# Nanobody mutants against a WecB/TagA/CpsF family glycosyltransferase

The target, a WecB/TagA/CpsF family glycosyltransferase from Clostridia: MNDKISVLDIDIDNYTAKEAMKETVRYLESDPVNVVELVTVDGLMQMDEVPELKDDIRKFDLVLAGDKTILEAADITDRRTIQETEGHVFMKMFFRYIHKNHKRVYLLVESEEEGEHLYNYLEHSYSGSQIVGLAKVSAQNRADDMLVNAINGGEVDCVISILSSPLQEEFIAKNRGILNTRIWMGLGKGILPVGRPGFGQGRITQFLLKRIFKKEIEKRKRDMSEALVSAK

The starting nanobody, numbered sequentially along its chain: QGQLVESGGGLVQPGGSLRLSCADAGSTTIAIFQAWYRQAPGKERELVARISSSGTTNYADFVKGRFTISRDNAKSTLYLQMNSLKPEDTAMYYCARTGFEGIFLIRYWGQGTRVTVSA

Backbone model:
């Protein structure tokens, strides 16, 4: 039984890459839409701004850390776990699996540049996967019904998204009940090697964001300690 | 029917060469890929070569340096130079253009040009 860790009130599954992949293979062989998400620091901070979304995220089937800073914030010191997260070992195992098993994938991106890069990435490195379609999603023009119809019409094994939070989580939560895909793999921004700094994220911005995140985590730990003392 | 028109196919002996052309007269969006596919009778359509918007090329393993994809943007024409042709290269060759229309990535196909390699 794998433990869950809580970071900014989001439950994260503390799985090795092999454990996560075993569950993911089980999901790909079942009928329900199962949601697997790799969370980033930016994603957690953005979801913290939308507290009502956290209840929807608790219904996701597997939520994994996509950045070692999240593991550090949860006081995870296991070097294998940290190294697997830094190396994106689970994501690589997942892509290798869809490649070898010729899975049908639908891709969701926020820009044409992301679309080109993600398509190239899969076709160059994981050409055994079958890209059924690719679409752009934006917060201003979600086009939920069009996208659901396109996905449902495509015999899609998995949807792979690289959407910013909270757009990614909101789209999944709203539509998962009417999608007929087996798995939604939510990767967000900055996890795939297609996420160059020019996709709206710079190295300085990421450094500052992680500093803000760490300060918020320390504040939450202090507030929890004070609440426990007062409850006596 | 399609906006893409292939030409340059024909009958050629093993070891010979052909240059396929694909005119793209109706480009209204920027393509992220242009490609050549082929389909032999009773087989599935398969990628031969692809060129990205940045000019990066990708070739199927069976090509092994025998074919070269290229593009003339001024003429809106995609080419496939096919050298050292083998009987197993016999197929209908299609050009394809992949780009966005609205929110969806769409692939357009030409009608194809026949290549026959026989002794």
């Amino acid at each position: 039984m794998n433990d869950k860790i809580s970071v900014l009130d989001i439950d994260i599954d503390n799985y090795t890459a092999k454990e996560a992949m075993k569950e993911t293979v089980r999901y790909l062989e079942s009928d329900p839409v199962n949601v697997v998400e790799l969370v980033t620091v930016d994603g957690l901070m953005q979801m913290d701004e939308v507290p009502e979304l956290k209840d929807d995220i608790r219904k996701f089937d597997l939520v994994l850390a996509g950045d070692k800073t999240i593991l550090e914030a949860a006081d995870i010191t296991d070097r294998r776990t940290i190294q697997e997260t830094e190396g994106h070992v689970f994501m690589k195992m997942f892509f290798r699996y869809i490649h070898k098993n010729h899975k049908r994938v639908y891709l969701l991106v926020e820009s044409e540049e992301e679309g080109e890069h993600l398509y190239n990435y899969l076709e160059h490195s994981y050409s055994g996967s079958q890209i059924v379609g690719l679409a752009k999603v934006s917060a201003q023009n979600r086009a939920d019904d069009m996208l659901v119809n396109a996905i449902n019409g495509g015999e899609v094994d998995c949807v792979i998204s690289i959407l910013s939070s909270p757009l990614q989580e909101e789209f999944i939560a709203k539509n998962r009940g009417i999608l007929n895909t087996r798995i939604w793999m939510g990767l967000g921004k900055g996890i795939l090697p297609v996420g160059r700094p020019g996709f709206g994220q710079g190295r300085i911005t990421q450094f500052l964001l992680k500093r803000i995140f760490k300060k918020e985590i320390e504040k939450r730990k202090r507030d929890m300690s004070e609440a426990l003392v007062s409850a006596k | 029917q399609g906006q893409l028109v292939e030409s340059g196919g024909g009958l050629v002996q093993p070891g010979g060469s052909l240059r396929l052309s694909c005119a793209d007269a109706g480009s209204t969006t920027i393509a992220i890929f242009q490609a050549w596919y082929r389909q032999a009778p009773g087989k599935e359509r398969e990628l031969v070569a692809r060129i990205s918007s940045s000019g990066t090329t990708n070739y199927a393993d069976f090509v092994k340096g025998r074919f070269t994809i290229s593009r003339d943007n001024a003429k809106s024409t995609l080419y496939l130079q096919m050298n050292s042709l083998k009987p197993e290269d016999t197929a209908m060759y299609y050009c394809a253009r992949t780009g966005f229309e609205g929110i969806f990535l769409i692939r357009y196909w030409g009608q194809g040009t026949r290549v026959t390699v026989s002794a």

All structures and effects on binding described here come from computational prediction, not from laboratory measurement.

## 1. S53N and F100D

Q: The binder's Ser53, in CDR2, hydrogen-bonds to target Glu116, while Phe100, in CDR3, rests against target Glu112, Leu134 and Lys136. Does predicted binding rise after S53N and F100D?

A: No, it falls sharply, and the starting design remains the running best. The mutant cannot be placed reliably on the target. Aspartate removes an aromatic surface and would put a negative charge near target Glu112, a plausible penalty, although neither mutation is tested alone.

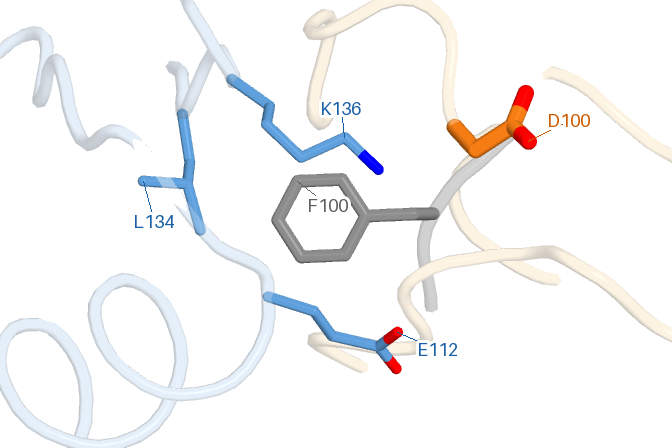
F100D beside target Glu112, Leu134 and Lys136, with the old side chain gray, the new one orange and target residues blue. The close-ups each come from a single predicted structure, whose polar contacts are dashed; only those that persist from model to model count as bonds in the text.

## 2. I103E and F104L

Q: In CDR3, Ile103 forms a backbone-to-backbone hydrogen bond with target Lys136 and touches target Met146 and Leu147. Its neighbor Phe104 lies against target Ala135, Met146 and Ala150. Do I103E and F104L make a stronger or a weaker candidate?

A: Much weaker, the prediction suggests, so both are dropped. No dependable binding arrangement emerges. A negative charge and a smaller side chain may together suit this largely nonpolar patch poorly.

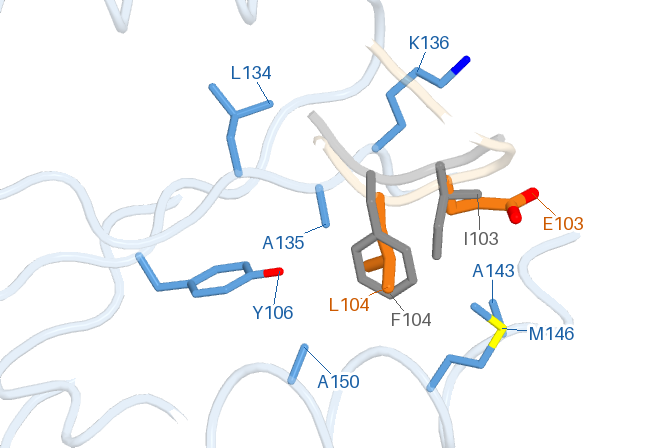
F104L and I103E with target Tyr106, Leu134, Ala135, Lys136, Ala143, Met146 and Ala150.

## 3. I103L and L105T

Q: Binder Ile103 and Leu105 hold a target strand through backbone hydrogen bonds to Lys136 and Leu134, respectively. Leu105 also contacts target Tyr119 and Leu134. Would one expect the I103L, L105T mutant to bind less well than the running best?

A: Yes, far weaker binding is expected, and the pair is set aside. Its position on the target is uncertain. Small, polar threonine may supply too little hydrophobic surface, but the reshaping at position 103 could also contribute.

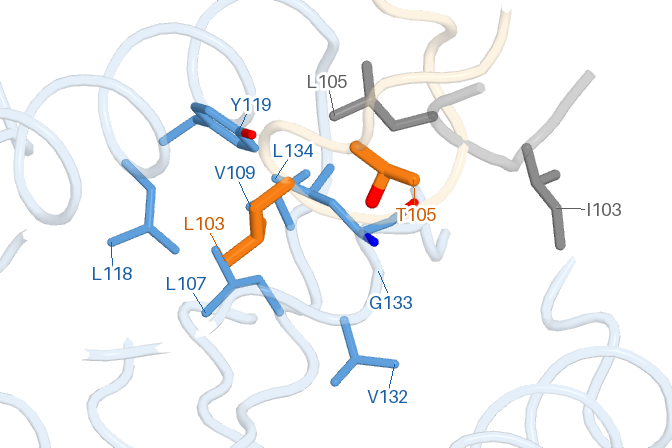
I103L and L105T, laid onto the earlier design's pose, near target residues including Leu118, Tyr119, Val132 and Leu134.

## 4. F100Y

Q: F100Y adds a hydroxyl to the CDR3 ring that meets target Glu112, Leu134 and Lys136. How does this mutant stack up against the running best?

A: Behind it in predicted binding, so Phe100 stays. Tyrosine touches the same target residues, and the contacts do not explain the loss.

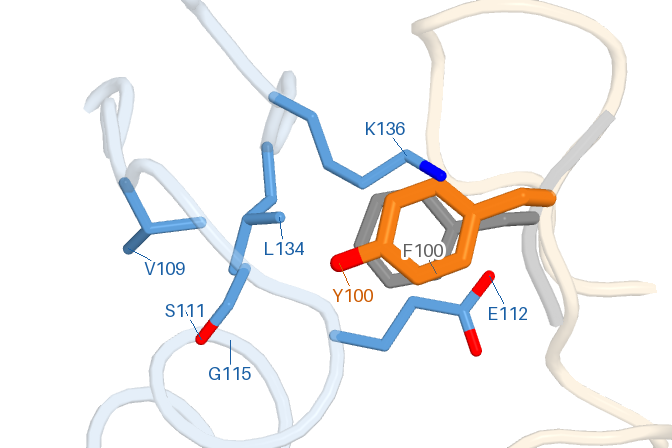
F100Y among target Val109, Ser111, Glu112, Gly115, Leu134 and Lys136.

## 5. I30K and T98L

Q: Neither Ile30 in CDR1 nor Thr98 in CDR3 keeps consistent contact with the target. Would the I30K, T98L mutant bind better or worse than the running best?

A: Better, by prediction, and it becomes the running best. Leu98 now leans on target Tyr119, while Lys30 has no regular partner. Leucine's nonpolar surface against the aromatic ring is a likely benefit, though the gain belongs to the pair.

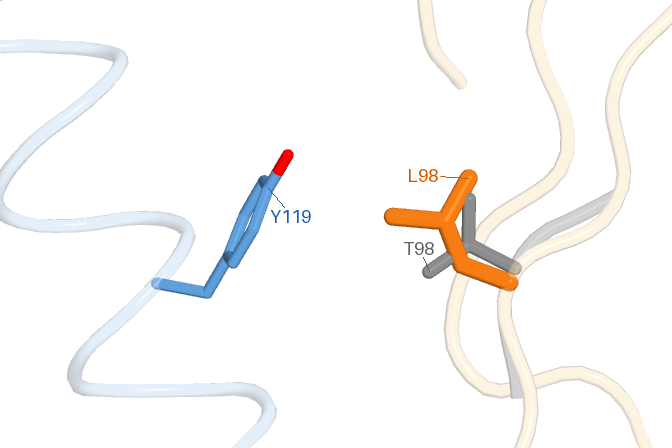
T98L next to target Tyr119.

## 6. F100Q and L105W

Q: Binder Phe100 covers target Glu112, Leu134 and Lys136, and binder Leu105 touches target Tyr119 and Leu134. Does predicted binding rise after F100Q and L105W?

A: No, it falls, and neither is kept. Gln100 retains only target Glu112. Trp105 keeps the backbone bond and spreads over target Val109, Glu112, Leu134, Ala135 and Lys136, but leaves Tyr119. The large ring apparently cannot make up for the packing the original pair provides.

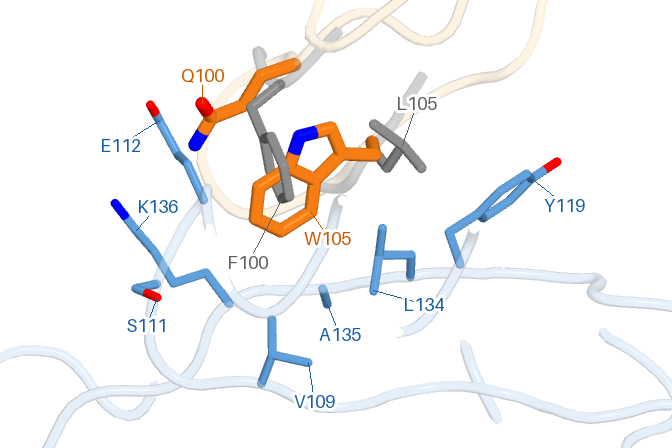
L105W and F100Q with target Val109, Ser111, Glu112, Tyr119, Leu134, Ala135 and Lys136.

## 7. F33H and I103T

Q: In the running best, CDR1's Phe33 touches target Glu116, Tyr119 and Asn120, and CDR3's Ile103 touches target Met146 and Leu147. Do F33H and I103T make a stronger or a weaker candidate?

A: Neither; the prediction is about equivalent, and the running best stands. His33 keeps only target Tyr119, and Thr103 only its backbone bond to target Lys136. Binder Ile32 picks up target Tyr119 and binder Phe104 picks up target Leu147, which may offset the losses.

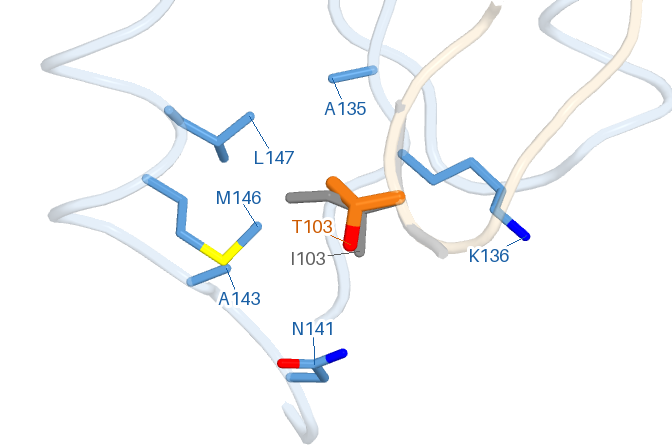
I103T with target Ala135, Lys136, Asn141, Ala143, Met146 and Leu147.

## 8. T56I and I106V

Q: Thr56 in CDR2 only grazes target Asn120, and Ile106 in CDR3 has no lasting target contact. Would one expect the T56I, I106V mutant to bind less well than the running best?

A: Yes, much weaker binding is expected, and both are discarded. No trustworthy complex is obtained. The sparse original contacts do not account for this; one or both residues may support the shape of the binding loops.

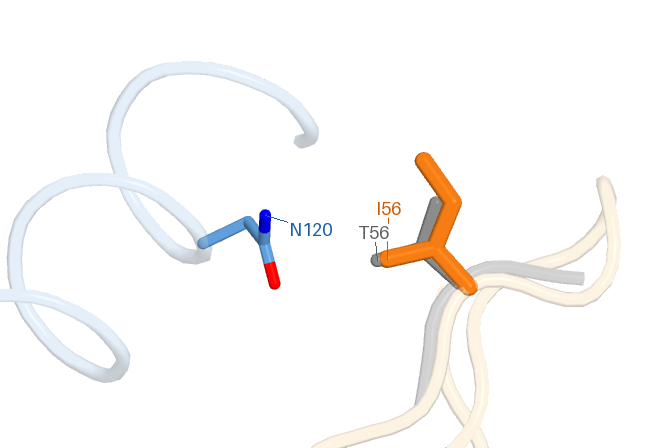
T56I, laid onto the earlier design's pose, beside target Asn120.

## 9. S53N and F100R

Q: Binder Ser53 hydrogen-bonds to target Glu116, and binder Phe100 sits against target Glu112, Leu134 and Lys136. How does the S53N, F100R mutant compare with the running best?

A: Roughly level in predicted binding, and it is not adopted. Asn53 loses hold of the target, but Arg100 forms a salt bridge with target Glu112, and binder Tyr37 gains a hydrogen bond to target Glu123. The contrast with mutant 1 suggests that position 100 tolerates positive charge better than negative, although the backgrounds also differ at positions 30 and 98.

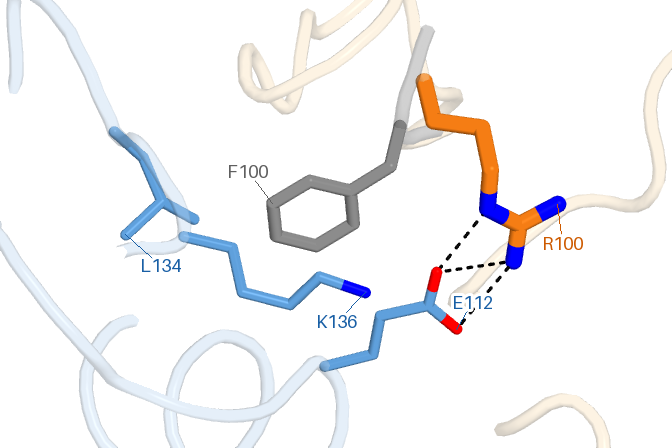
F100R with target Glu112, Leu134 and Lys136.

## 10. F33R and L105I

Q: Binder Phe33 lies over target Glu116, Tyr119 and Asn120, and binder Leu105 meets target Tyr119 and Leu134. Would the F33R, L105I mutant bind better or worse than the running best?

A: Worse, as modelled, so it is left behind. Arg33 makes a salt bridge with target Glu123, and Ile105 keeps its packing and backbone bond with target Leu134. Neither touches target Tyr119, and withdrawing both from that ring may cost more than the salt bridge returns.

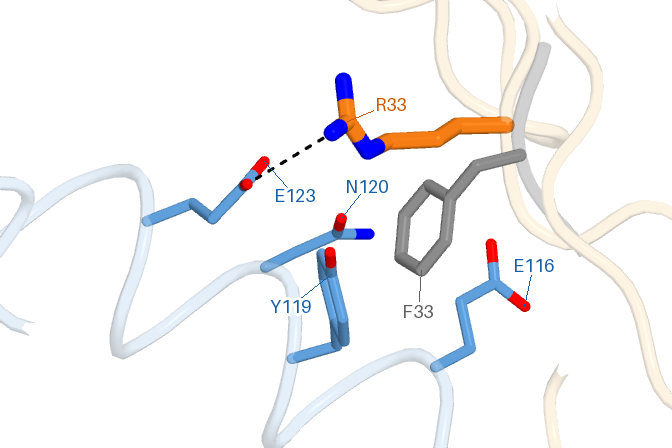
F33R with target Glu116, Tyr119, Asn120 and Glu123.

## 11. G102L

Q: Gly102 in CDR3 just brushes target Lys136. Does predicted binding rise after G102L?

A: No, it stays about flat, and glycine remains. Leu102 is equally marginal, though binder Phe100 gains contact with target Ala135. The added side chain probably finds little to rest against.

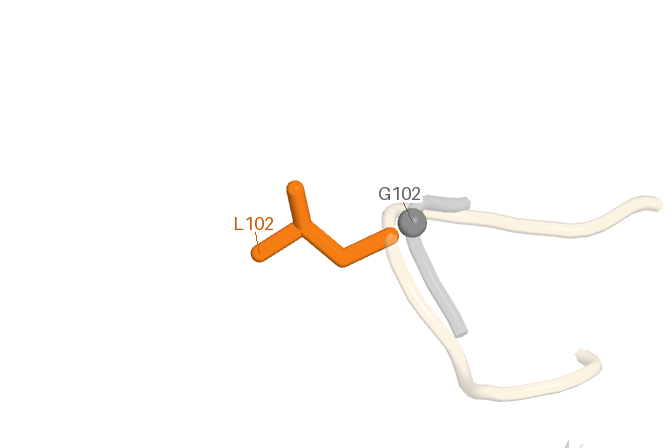
G102L, with no target residue near enough to be drawn.

## 12. I103R

Q: Binder Ile103 bonds to the backbone of target Lys136 and packs against target Met146 and Leu147. Does I103R make a stronger or a weaker candidate?

A: Neither; computed binding is similar, and Ile103 is retained. Arg103 keeps the backbone bond, hydrogen-bonds to the backbones of target Lys136, Asn141 and Arg142, and forms a salt bridge with target Asp144. These polar contacts seem only to replace the lost hydrophobic ones, perhaps because they compete with water.

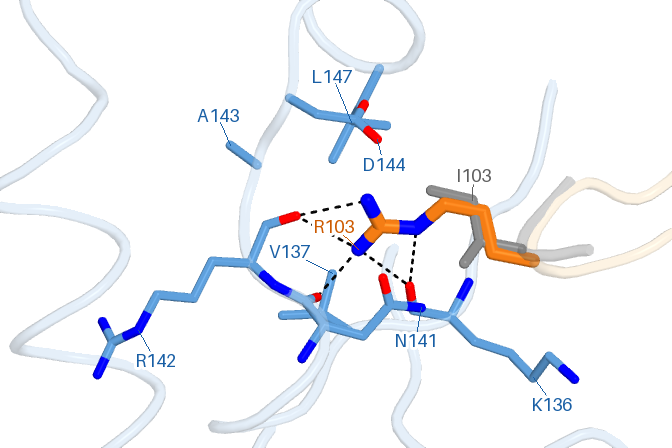
I103R with target Lys136, Val137, Asn141, Arg142, Ala143, Asp144 and Leu147.

## 13. N58R

Q: Asn58 in CDR2 makes glancing contact with target Glu123 and His124. Would one expect the N58R mutant to bind less well than the running best?

A: No, comparable binding is expected, and the running best is unchanged. Arg58 hydrogen-bonds to the backbone of target Glu123, while binder Ser52 loses a hydrogen bond to target Glu116, possibly an even trade.

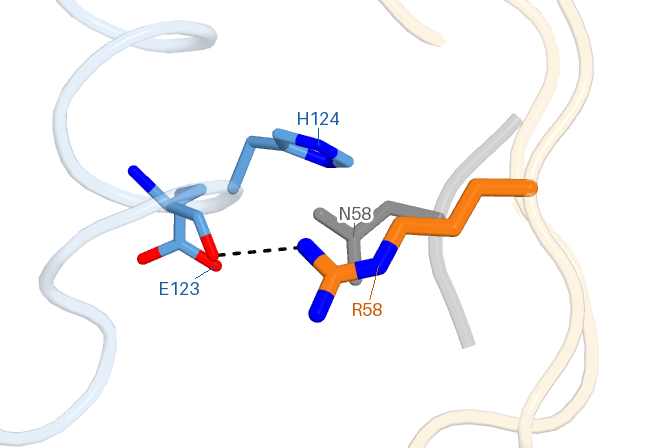
N58R beside target Glu123 and His124.

## 14. I32R

Q: Ile32 in CDR1 rests on target Glu116. How does the I32R mutant measure up to the running best?

A: It trails in predicted binding and is dropped. Despite their opposite charges, Arg32 hardly meets target Glu116, and binder Ser52 and Ser53 both lose their hydrogen bonds to that glutamate. Compact isoleucine may help keep it within their reach.

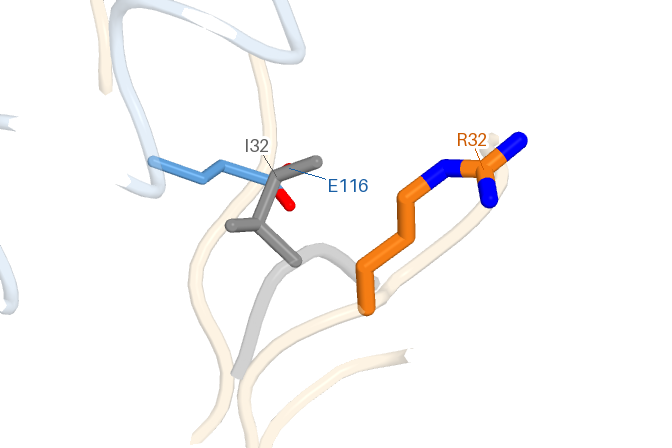
I32R near target Glu116, with the old binder laid onto the new pose.

## 15. R107F

Q: Arg107 in CDR3 hydrogen-bonds to target Tyr119. Would the R107F mutant bind better or worse than the running best?

A: Neither; it is predicted to bind about the same, and Arg107 stays. Phe107 only skims the tyrosine, and binder Phe104 gains target Leu147. The arginine's hydrogen bond appears dispensable.

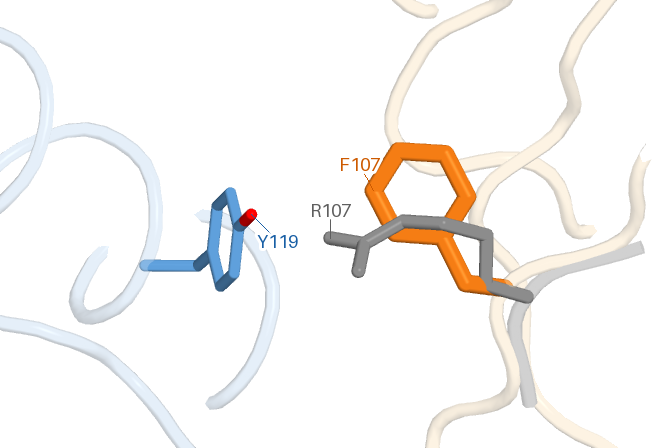
R107F next to target Tyr119.

## 16. G102Y

Q: Binder Gly102 has no side chain and only faint contact with target Lys136. Does predicted binding rise after G102Y?

A: No, it holds roughly steady, and the mutation is not carried forward. Tyr102 hydrogen-bonds to target Asn141 and packs against it and target Met146. These added contacts leave the lack of gain unexplained.

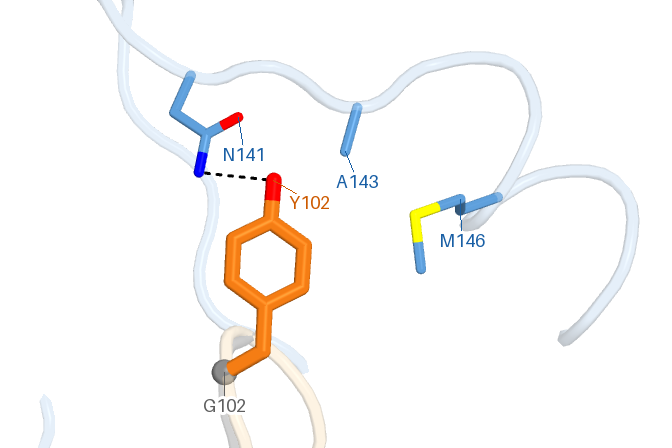
G102Y with target Asn141, Ala143 and Met146.

## 17. F33E

Q: The ring of Phe33 in CDR1 contacts target Glu116, Tyr119 and Asn120. Does F33E make a stronger or a weaker candidate?

A: Stronger, the prediction suggests, and it becomes the running best. Glu33 both packs against target Tyr119 and hydrogen-bonds to it. The tyrosine also gains contact with binder Ile32 and a hydrogen bond with binder Arg50, while losing binder Leu105. A polar network around its hydroxyl plausibly outweighs the hydrogen bonds lost at target Asn120 and Glu116.

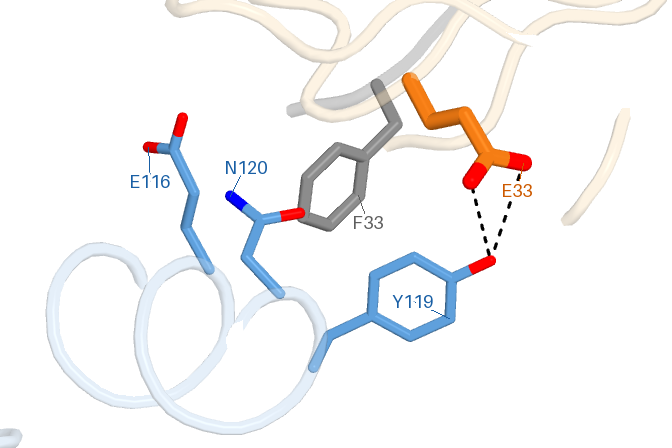
F33E with target Glu116, Tyr119 and Asn120.

## What this target wants from a binder

The best design overall carries I30K, F33E and T98L and is predicted to bind far better than the start.

Its sequence: QGQLVESGGGLVQPGGSLRLSCADAGSTTKAIEQAWYRQAPGKERELVARISSSGTTNYADFVKGRFTISRDNAKSTLYLQMNSLKPEDTAMYYCARLGFEGIFLIRYWGQGTRVTVSA

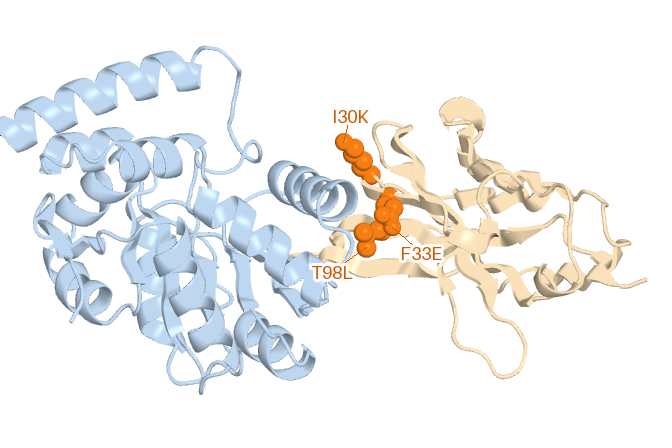
The whole final complex, with the target pale blue, the binder pale orange and side chains that differ from the start as orange spheres.

The predictions favor a CDR3 that lies along the target's strand, with backbone hydrogen bonds from binder positions 103 and 105 to target Lys136 and Leu134. Hydrophobic Phe100, Phe104 and Leu105 of the binder cover this strand and nearby helical surface. The side chain at 103 is freer, with arginine matching isoleucine, and position 102 accepts bulk without benefit.

They also favor surrounding target Tyr119, on a helix, with nonpolar binder side chains at 32 and 98 and hydrogen-bonding partners, notably Glu33 and Arg50. The flanking acids take polar or positive partners: in the final model, target Glu116 pairs with binder Ser53 and Lys30, and target Glu123 with binder Arg50.

The predictions disfavor F100Y and I32R individually. They also disfavor F100Q with L105W and F33R with L105I and, more strongly, S53N with F100D, I103E with F104L, I103L with L105T, and T56I with I106V. That last pair advises care even with residues that scarcely meet the target, while extra contacts at positions 58, 102 and 103 bring no clear predicted gain.